Scientist: How can a small protein satisfy a site that mixes greasy side chains, charged loops and strand backbones needing hydrogen bonds? The target is a HAD family hydrolase from Chryseobacterium, possibly one domain of it.

Its sequence is: MEQIKLIVTDMDGTFLNSSHEMSPEFSEVYKELKKRNIVFVPASGRQMPGITHYFGEIESEIGFIAENGGYVIYKDQELFADTLEYKYIVEIIKAVREIPGAKAVLSAKKMAYYETEDQQFVDFFSKYYTENMKTDDLTKKIDDTAFKIAVYHADGSEKYLFRFLKDLKNLVWK

The starting 73-residue minibinder is: MLSLDNKRVLAFTKDGKEVDINDAKDLIKPNPDDDDEEDEIELLIRGAQRYRRYRSSSSDDRRSRKIVLIDAN

Predicted structure:
Amino acid sequence: MEQIKLIVTDMDGTFLNSSHEMSPEFSEVYKELKKRNIVFVPASGRQMPGITHYFGEIESEIGFIAENGGYVIYKDQELFADTLEYKYIVEIIKAVREIPGAKAVLSAKKMAYYETEDQQFVDFFSKYYTENMKTDDLTKKIDDTAFKIAVYHADGSEKYLFRFLKDLKNLVWK
Amino acid sequence: MLSLDNKRVLAFTKDGKEVDINDAKDLIKPNPDDDDEEDEIELLIRGAQRYRRYRSSSSDDRRSRKIVLIDAN
Repeated sequence: MEQIKLIVTDMDGTFLNSSHEMSPEFSEVYKELKKRNIVFVPASGRQMPGITHYFGEIESEIGFIAENGGYVIYKDQELFADTLEYKYIVEIIKAVREIPGAKAVLSAKKMAYYETEDQQFVDFFSKYYTENMKTDDLTKKIDDTAFKIAVYHADGSEKYLFRFLKDLKNLVWK
Repeated sequence: MLSLDNKRVLAFTKDGKEVDINDAKDLIKPNPDDDDEEDEIELLIRGAQRYRRYRSSSSDDRRSRKIVLIDAN
């Protein structure tokens, strides 16, 4: 017997069109899911605000999975949050500062934070972290709850950061 | 009929069993109207299996949920 109760869709990639807008067909799809009492849950690597704003009035009726699975809300209630503790933020940011050309974005519940004035970097990450603000020092405590640090390198983050990630495994529980 | 990318969709029964949406191309049967949210569908099937093992991780050691690499492609 087919008894689907939950449908989770990956918003990164093809769910949003090339202009990052929802498919016009979504309203019809959602009506059918709702008629069938099927819970709909968009999932993404984005911050929660970068997901929820696409859904407007139905936001309070559905679930959301943000931060690559680290932050989960349903009907406006947080189900769990796998946060990044301040002591690890400090260690990670200090390590990133030691890598020439590497820059960090701290992704949190309310905002994304960055400390480097580099317009190319800011233009790049703002496509993904639209609610963002500059801070003088990412190692200072913020009035926000952090989930992750994104590390950028113009010449290829994986190429330059592999050794960095190996060293950090022992500092941060994954 | 839903036109969904099958690589981008996870479907679960109320009991937490994953169903391949492509194998159920026929009609999805209506569920009864009920408000039993069974531990909020077991924490939305634990963050959709922690976002499908962080998007089908091909190298778990290099793909931490806490430290993410971004490139200027």

Colleague: Every structure and binding effect here is computed, not measured. Replaced residues are the binder's, and the partners they touch are the target's.

Scientist: What about Arg8Tyr, Asp61Asn and Lys66Glu?

Colleague: In the loops, Arg8 touches Asp10 and Asp12, while Asp61 and Lys66 form salt bridges with Lys169 and Asp82. The mutant ranks about level, so the baseline stays. Both bridges disappear, perhaps offset by Tyr8 lying against Gly13 and Thr14.

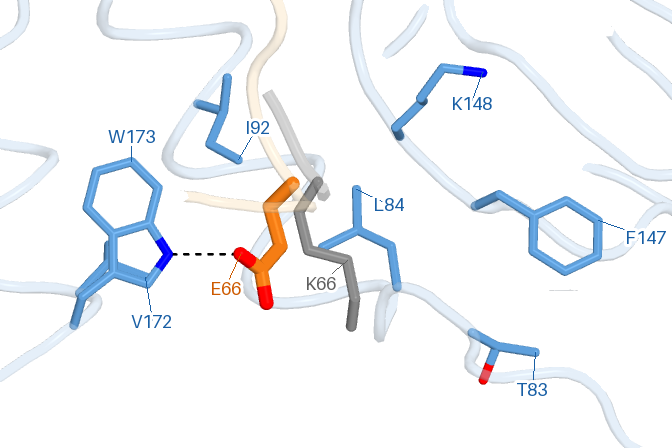
Lys66Glu near target Leu84 and Val172, with the old side chain gray, the new orange and target residues blue. Each close-up shows one of several predicted models, with close polar atoms joined by dashes; the text counts only contacts that most of the models share.

Scientist: And Arg8Gly with Asp33Glu?

Colleague: Arg8 bonds to the Asp10 and Asp12 backbones, and loop residue Asp33 grazes Asn37. This pair ranks better and becomes the baseline. Gly8 keeps the Asp10 bond, Glu33 still only grazes, and binder Arg55 gains a bridge to Asp10, possibly because a competing arginine is gone.

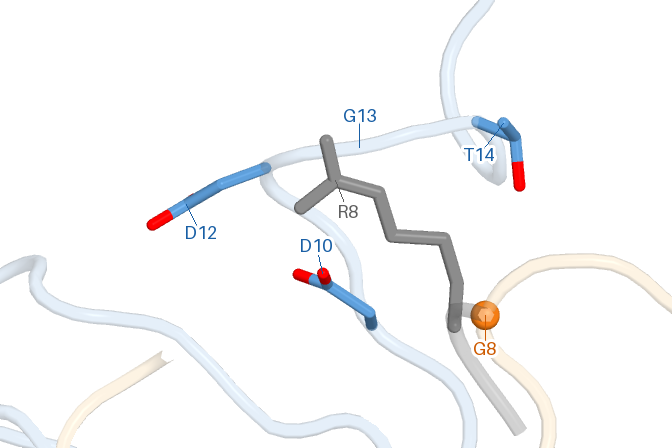
Arg8Gly beside target Asp10 and Asp12.

Scientist: Asp5Glu and Val9Ile?

Colleague: Loop residue Asp5 brushes Thr14, and strand residue Val9 skims Ile7 through Thr9. The mutant underperforms in silico. Neither longer side chain gains a firm partner, and the local contacts don't explain the decline.

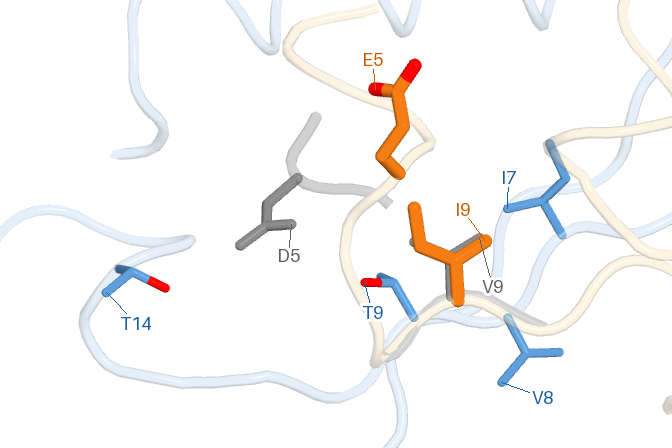
Val9Ile and Asp5Glu near target Ile7, Val8 and Thr14.

Scientist: How about Lys17Asn and Ala48Tyr?

Colleague: Loop residue Lys17 has no steady partner, while helical Ala48 rests on Val8. Predicted binding is far weaker. Tyr48 reaches Ile65 too, but its ring may crowd the helix against the target.

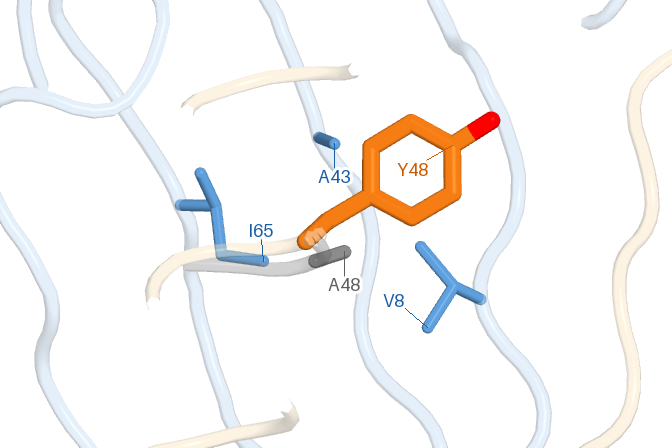
Ala48Tyr among target Val8, Ala43 and Ile65.

Scientist: Glu37Arg with Arg62Met?

Colleague: Helical Glu37 bonds to Tyr74 and pairs with Lys75, while loop residue Arg62 grazes Trp173. These replacements are expected to hurt. Met62 finds Phe162 and Leu165, but Arg37 loses both partners, suggesting that reversing the charge near Lys75 outweighs the new packing.

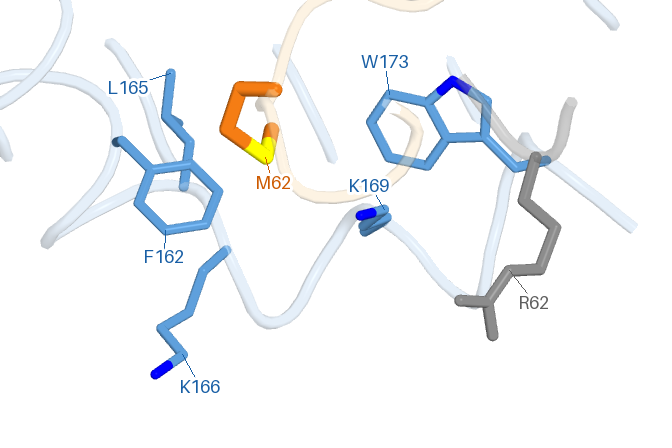
Arg62Met near target Phe162, Leu165 and Trp173, with the old binder overlaid on the new pose.

Scientist: What of Val19Thr, Pro30Ala, Leu44Met and Lys66Arg?

Colleague: Val19 touches Glu2 and Ile4, Pro30 meets Arg36, helical Leu44 contacts Tyr74 and Leu79, and Lys66 holds Asp82 and Ile149. The mutant ranks worse. The pose shifts and Arg66 pairs its backbone with His153 instead of Ile149, so a slipped strand may be responsible.

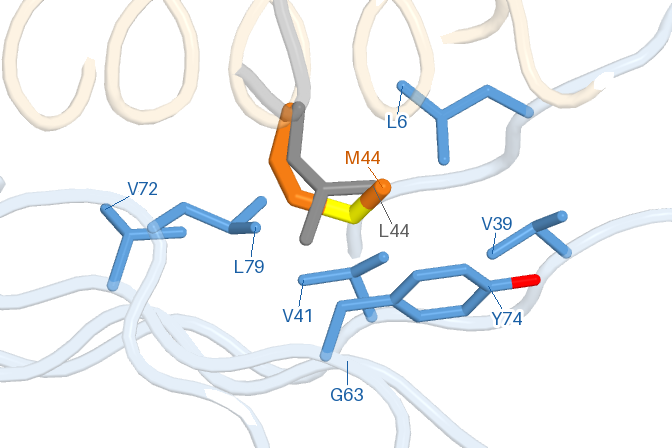
Leu44Met among target Val39, Val72, Tyr74 and Leu79.

Scientist: Arg62Leu and Leu69Glu?

Colleague: Arg62 grazes Trp173, and Leu69, on the second strand, lies against Leu161 and Phe162. Predicted affinity hardly changes, and the baseline stays. In a shifted pose, Glu69 finds Lys148, Asn68 and Tyr129, polar partners that may compensate for lost hydrophobic packing.

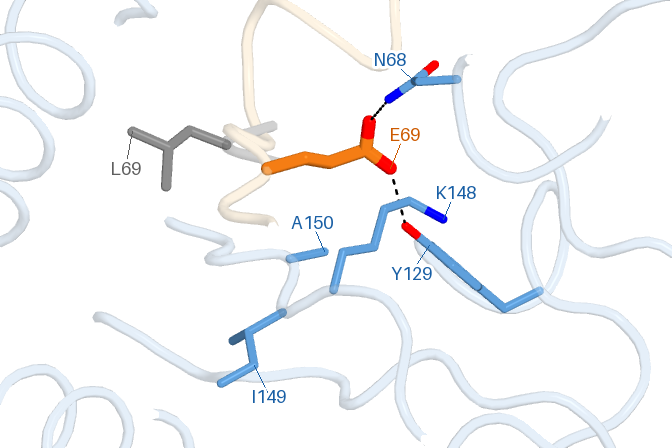
Leu69Glu near target Asn68, Tyr129 and Lys148, with the old binder overlaid on the new pose.

Scientist: Glu40Leu, Leu44Ala, Lys66Asp and Val68Glu together?

Colleague: Helical Glu40 and Leu44 share Tyr74 and Leu79, Lys66 bridges to Asp82, and strand residue Val68 touches Lys148. This mutant outperforms the baseline in silico and replaces it. Leu40 reaches Val39, Ala44 makes little contact, and Asp66 keeps its Ile149 backbone bond. Glu68 forms a salt bridge with Lys148, a plausible contributor, though no replacement is isolated.

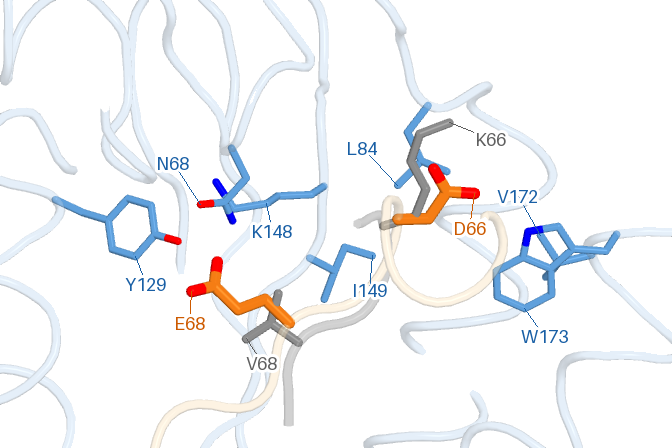
Lys66Asp and Val68Glu near target Leu84, Lys148 and Ile149.

Scientist: What about Ala24Arg with Leu69Met?

Colleague: Loop residue Ala24 skims Ile4, and Leu69 touches Leu161. The pair is predicted to bind more tightly and is kept. Arg24 pairs with Glu2, while flexible Met69 extends to Phe164 and Leu165. Either could account for the gain.

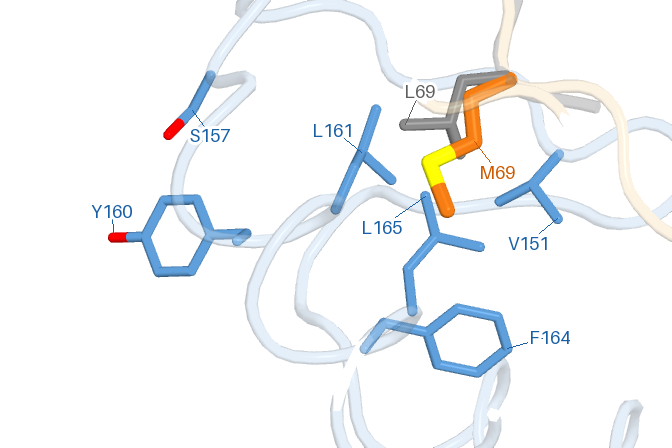
Leu69Met beside target Leu161, Phe164 and Leu165.

Scientist: Then Arg62Val and Met69Ile?

Colleague: Arg62 now bridges to Glu158, and Met69 occupies that hydrophobic patch. The ranking is essentially unchanged, so neither is kept. Val62 and Ile69 both touch Phe162, apparently an even trade for the lost contacts.

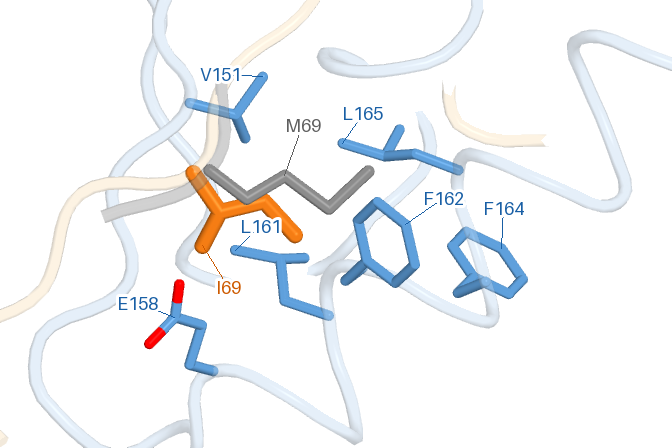
Met69Ile near target Leu161, Phe162 and Leu165.

Scientist: Arg24Ser, Pro32Asp, Met69Leu and Asp71Pro?

Colleague: Arg24 pairs with Glu2, Pro32 rests on Arg36 and Asn37, Met69 reaches Phe164, and Asp71 brushes His153. The mutant ranks far worse. Ser24 and Asp32 lose their partners, and binder Ile70 loses a backbone bond to His153. Proline may distort the strand's end, but the causes can't be separated.

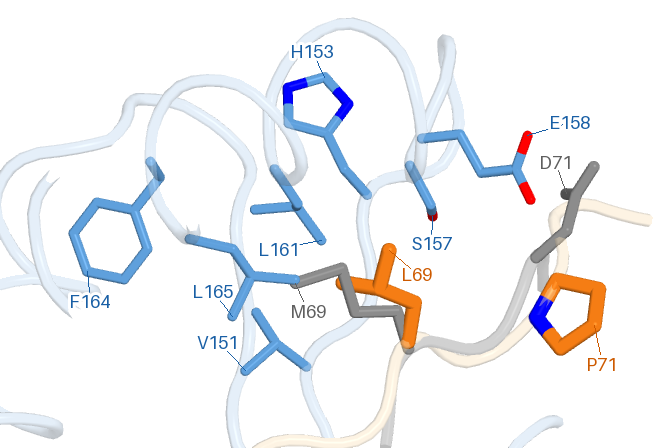
Met69Leu and Asp71Pro near target His153, Leu161 and Leu165.

Scientist: How do Ile28Trp, Ser57Glu and Ala72Ser fare?

Colleague: Loop residue Ile28 only skims Ile4 and Ile38, helical Ser57 has no steady partner, and Ala72 touches Phe124 and Tyr152. Together the replacements are expected to enhance affinity, giving a new baseline. Trp28 settles against Ile4, Ile7 and Ile38, Glu57 stays free, and Ser72 bonds to the Ala154 backbone. The large ring may cover that hydrophobic cluster better, though credit remains uncertain.

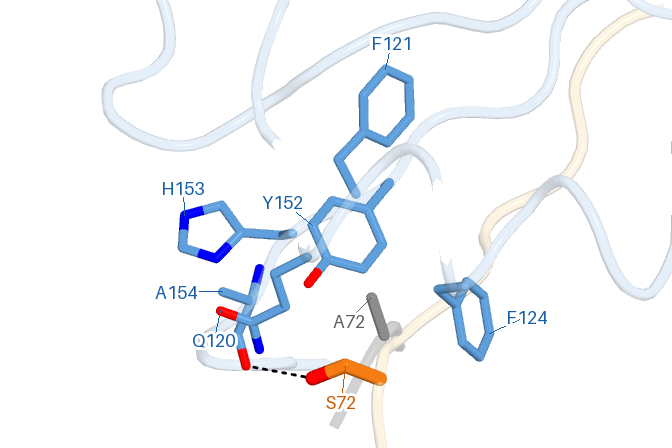
Ala72Ser near target Phe124, Tyr152 and Ala154.

Scientist: Leu43Val with Asp71Tyr?

Colleague: Helical Leu43 touches Lys5 and Leu6, and Asp71 meets Gly156. The pair is expected to reduce affinity. Shorter Val43 retains only Leu6, and Tyr71 finds no firm seat, so lost packing is a likely cause.

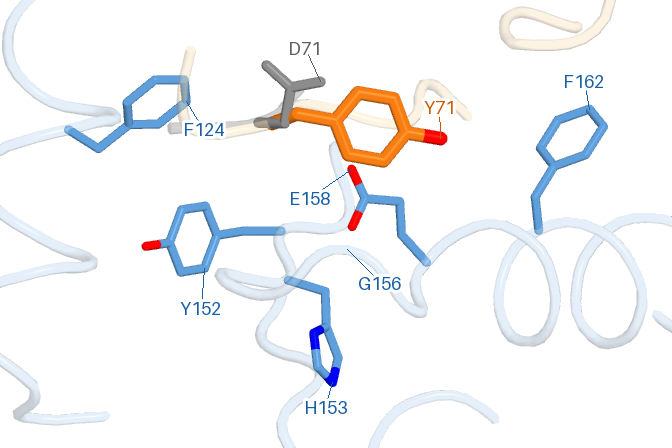
Asp71Tyr near target His153, Gly156 and Glu158.

Scientist: Arg24Ala, Leu27Pro and Tyr51His?

Colleague: Arg24 now only grazes Glu2, and Leu27 holds Ile4. Helical Tyr51 bonds to Asp10 and Ser44 while touching Val8, Ile65 and Asn68. This mutant underperforms badly in silico. Pro27 retains Ile4, but His51 loses those last three contacts and the Ser44 bond, suggesting that its smaller ring underfills the pocket.

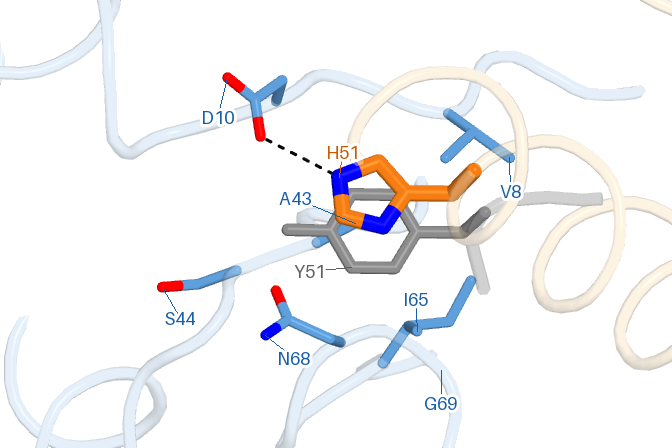
Tyr51His among target Val8, Asp10, Ser44 and Ile65.

Scientist: And Arg24Thr, Arg52His and Arg55Glu?

Colleague: Arg24 brushes Glu2. On the helix, Arg52 bridges to Asp82, and Arg55 to Asp10 and Asp12. The mutant is predicted to bind far more weakly. Those bridges vanish and Glu55 sits near Asp10, where like charges probably repel.

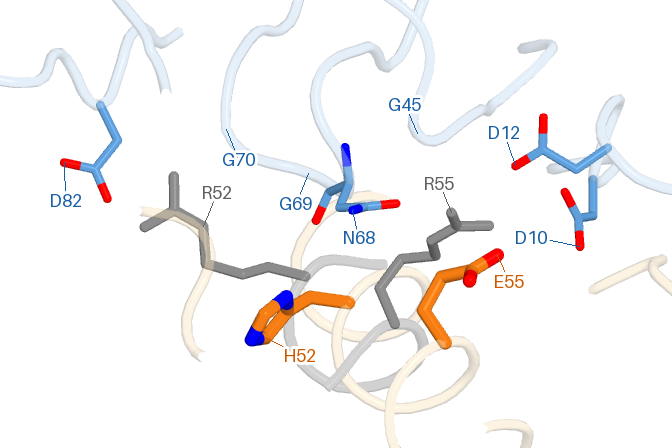
Arg55Glu and Arg52His near target Asp10, Asp12 and Asp82.

Scientist: Ala11Tyr, Asp61Thr and Arg63Asp?

Colleague: Strand residue Ala11 touches Ile4, Asp61 meets Phe162, and Arg63 skims Asn68. The combination ranks worse. Tyr11 adds Ile7, but Thr61 disengages, Asp63 makes only glancing contacts, and binder Val19 loses Ile4, perhaps displaced by the ring.

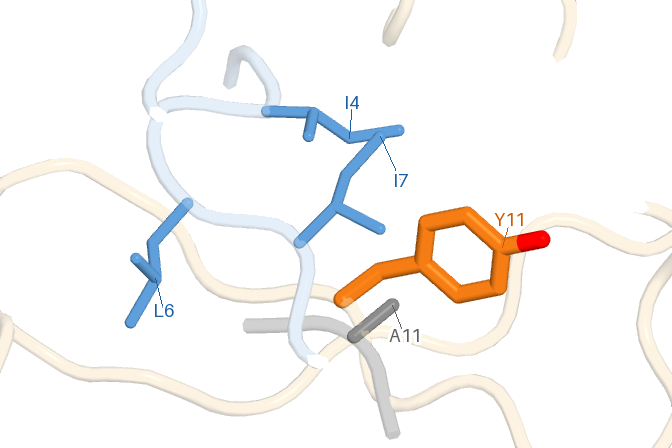
Ala11Tyr beside target Ile4, Leu6 and Ile7.

Scientist: What about Pro30Val and Ala44Ile?

Colleague: Pro30 contacts Gln3 and Arg36, while Ala44 grazes Leu6 and Leu79. The predicted effect is neutral, leaving the baseline in place. Val30 preserves both contacts. Ile44 gains Val39, Tyr74 and Leu79, but binder Ile45 and Ala48 lose Phe80, which may cancel the benefit.

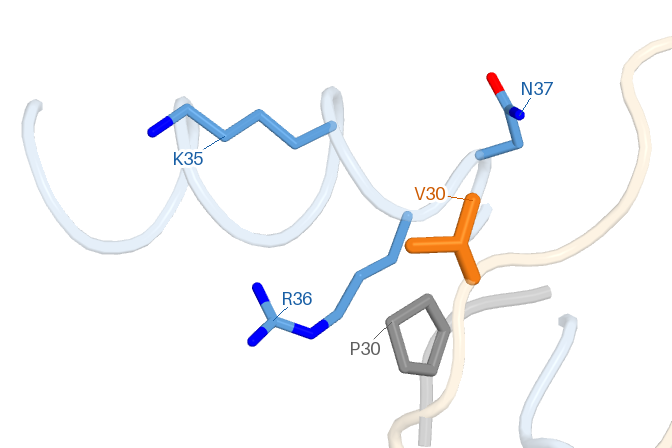
Pro30Val beside target Lys35, Arg36 and Asn37.

Scientist: Leu2Asp with Arg52Tyr?

Colleague: Loop residue Leu2 lies on Val29 and Leu33, and Arg52 holds Gly69 and Asp82. These replacements are expected to hurt greatly. The pose shifts, Asp2 approaches negatively charged Glu25, and Tyr52 moves to Val8 and Ala43. Losing both a hydrophobic anchor and a salt bridge probably matters.

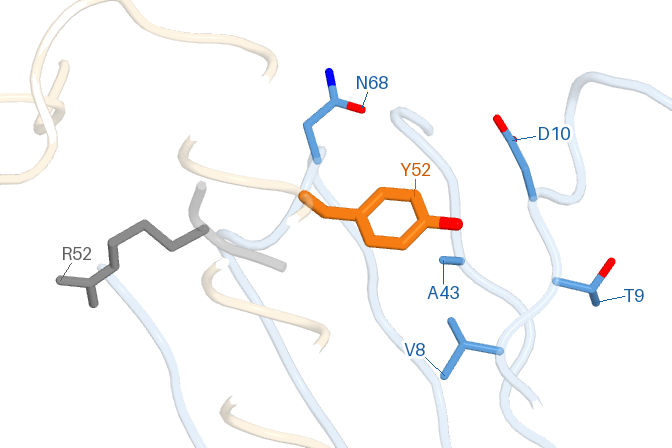
Arg52Tyr near target Val8 and Ala43, with the old binder overlaid on the new pose.

Scientist: Which design is best overall?

Colleague: It carries Arg8Gly, Ala24Arg, Ile28Trp, Asp33Glu, Glu40Leu, Leu44Ala, Ser57Glu, Lys66Asp, Val68Glu, Leu69Met and Ala72Ser. It ranks far better than the start, with a confidently predicted interface.

Its sequence is: MLSLDNKGVLAFTKDGKEVDINDRKDLWKPNPEDDDEEDLIELAIRGAQRYRRYRSESSDDRRSRDIEMIDSN

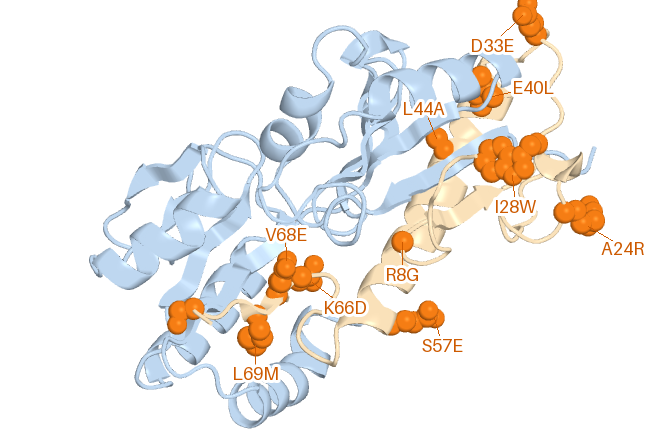
The final complex, with the target pale blue, the binder pale orange and side chains differing from the start as orange spheres.

Scientist: So what does this target want from a binder?

Colleague: The predictions favor two backbone-paired strands, with binder positions 8, 10 and 12 along target Lys5 to Asp10, and 66, 68 and 70 along target Ile149 and Val151. Side-chain preferences are inferences, since the replacements come in groups. They point to hydrophobic residues at binder positions 2 and 69, a large aromatic at 28, and tyrosine at 51 for both packing and hydrogen bonds. Arginines at 52 and 55 suit the target's aspartates, and glutamates at 37 and 68 suit its lysines. Position 44 accepts alanine or isoleucine. The predictions disfavor bulky rings at 11 and 48, charge reversal at 37 or 55, an acid at 2, and possibly proline at 71.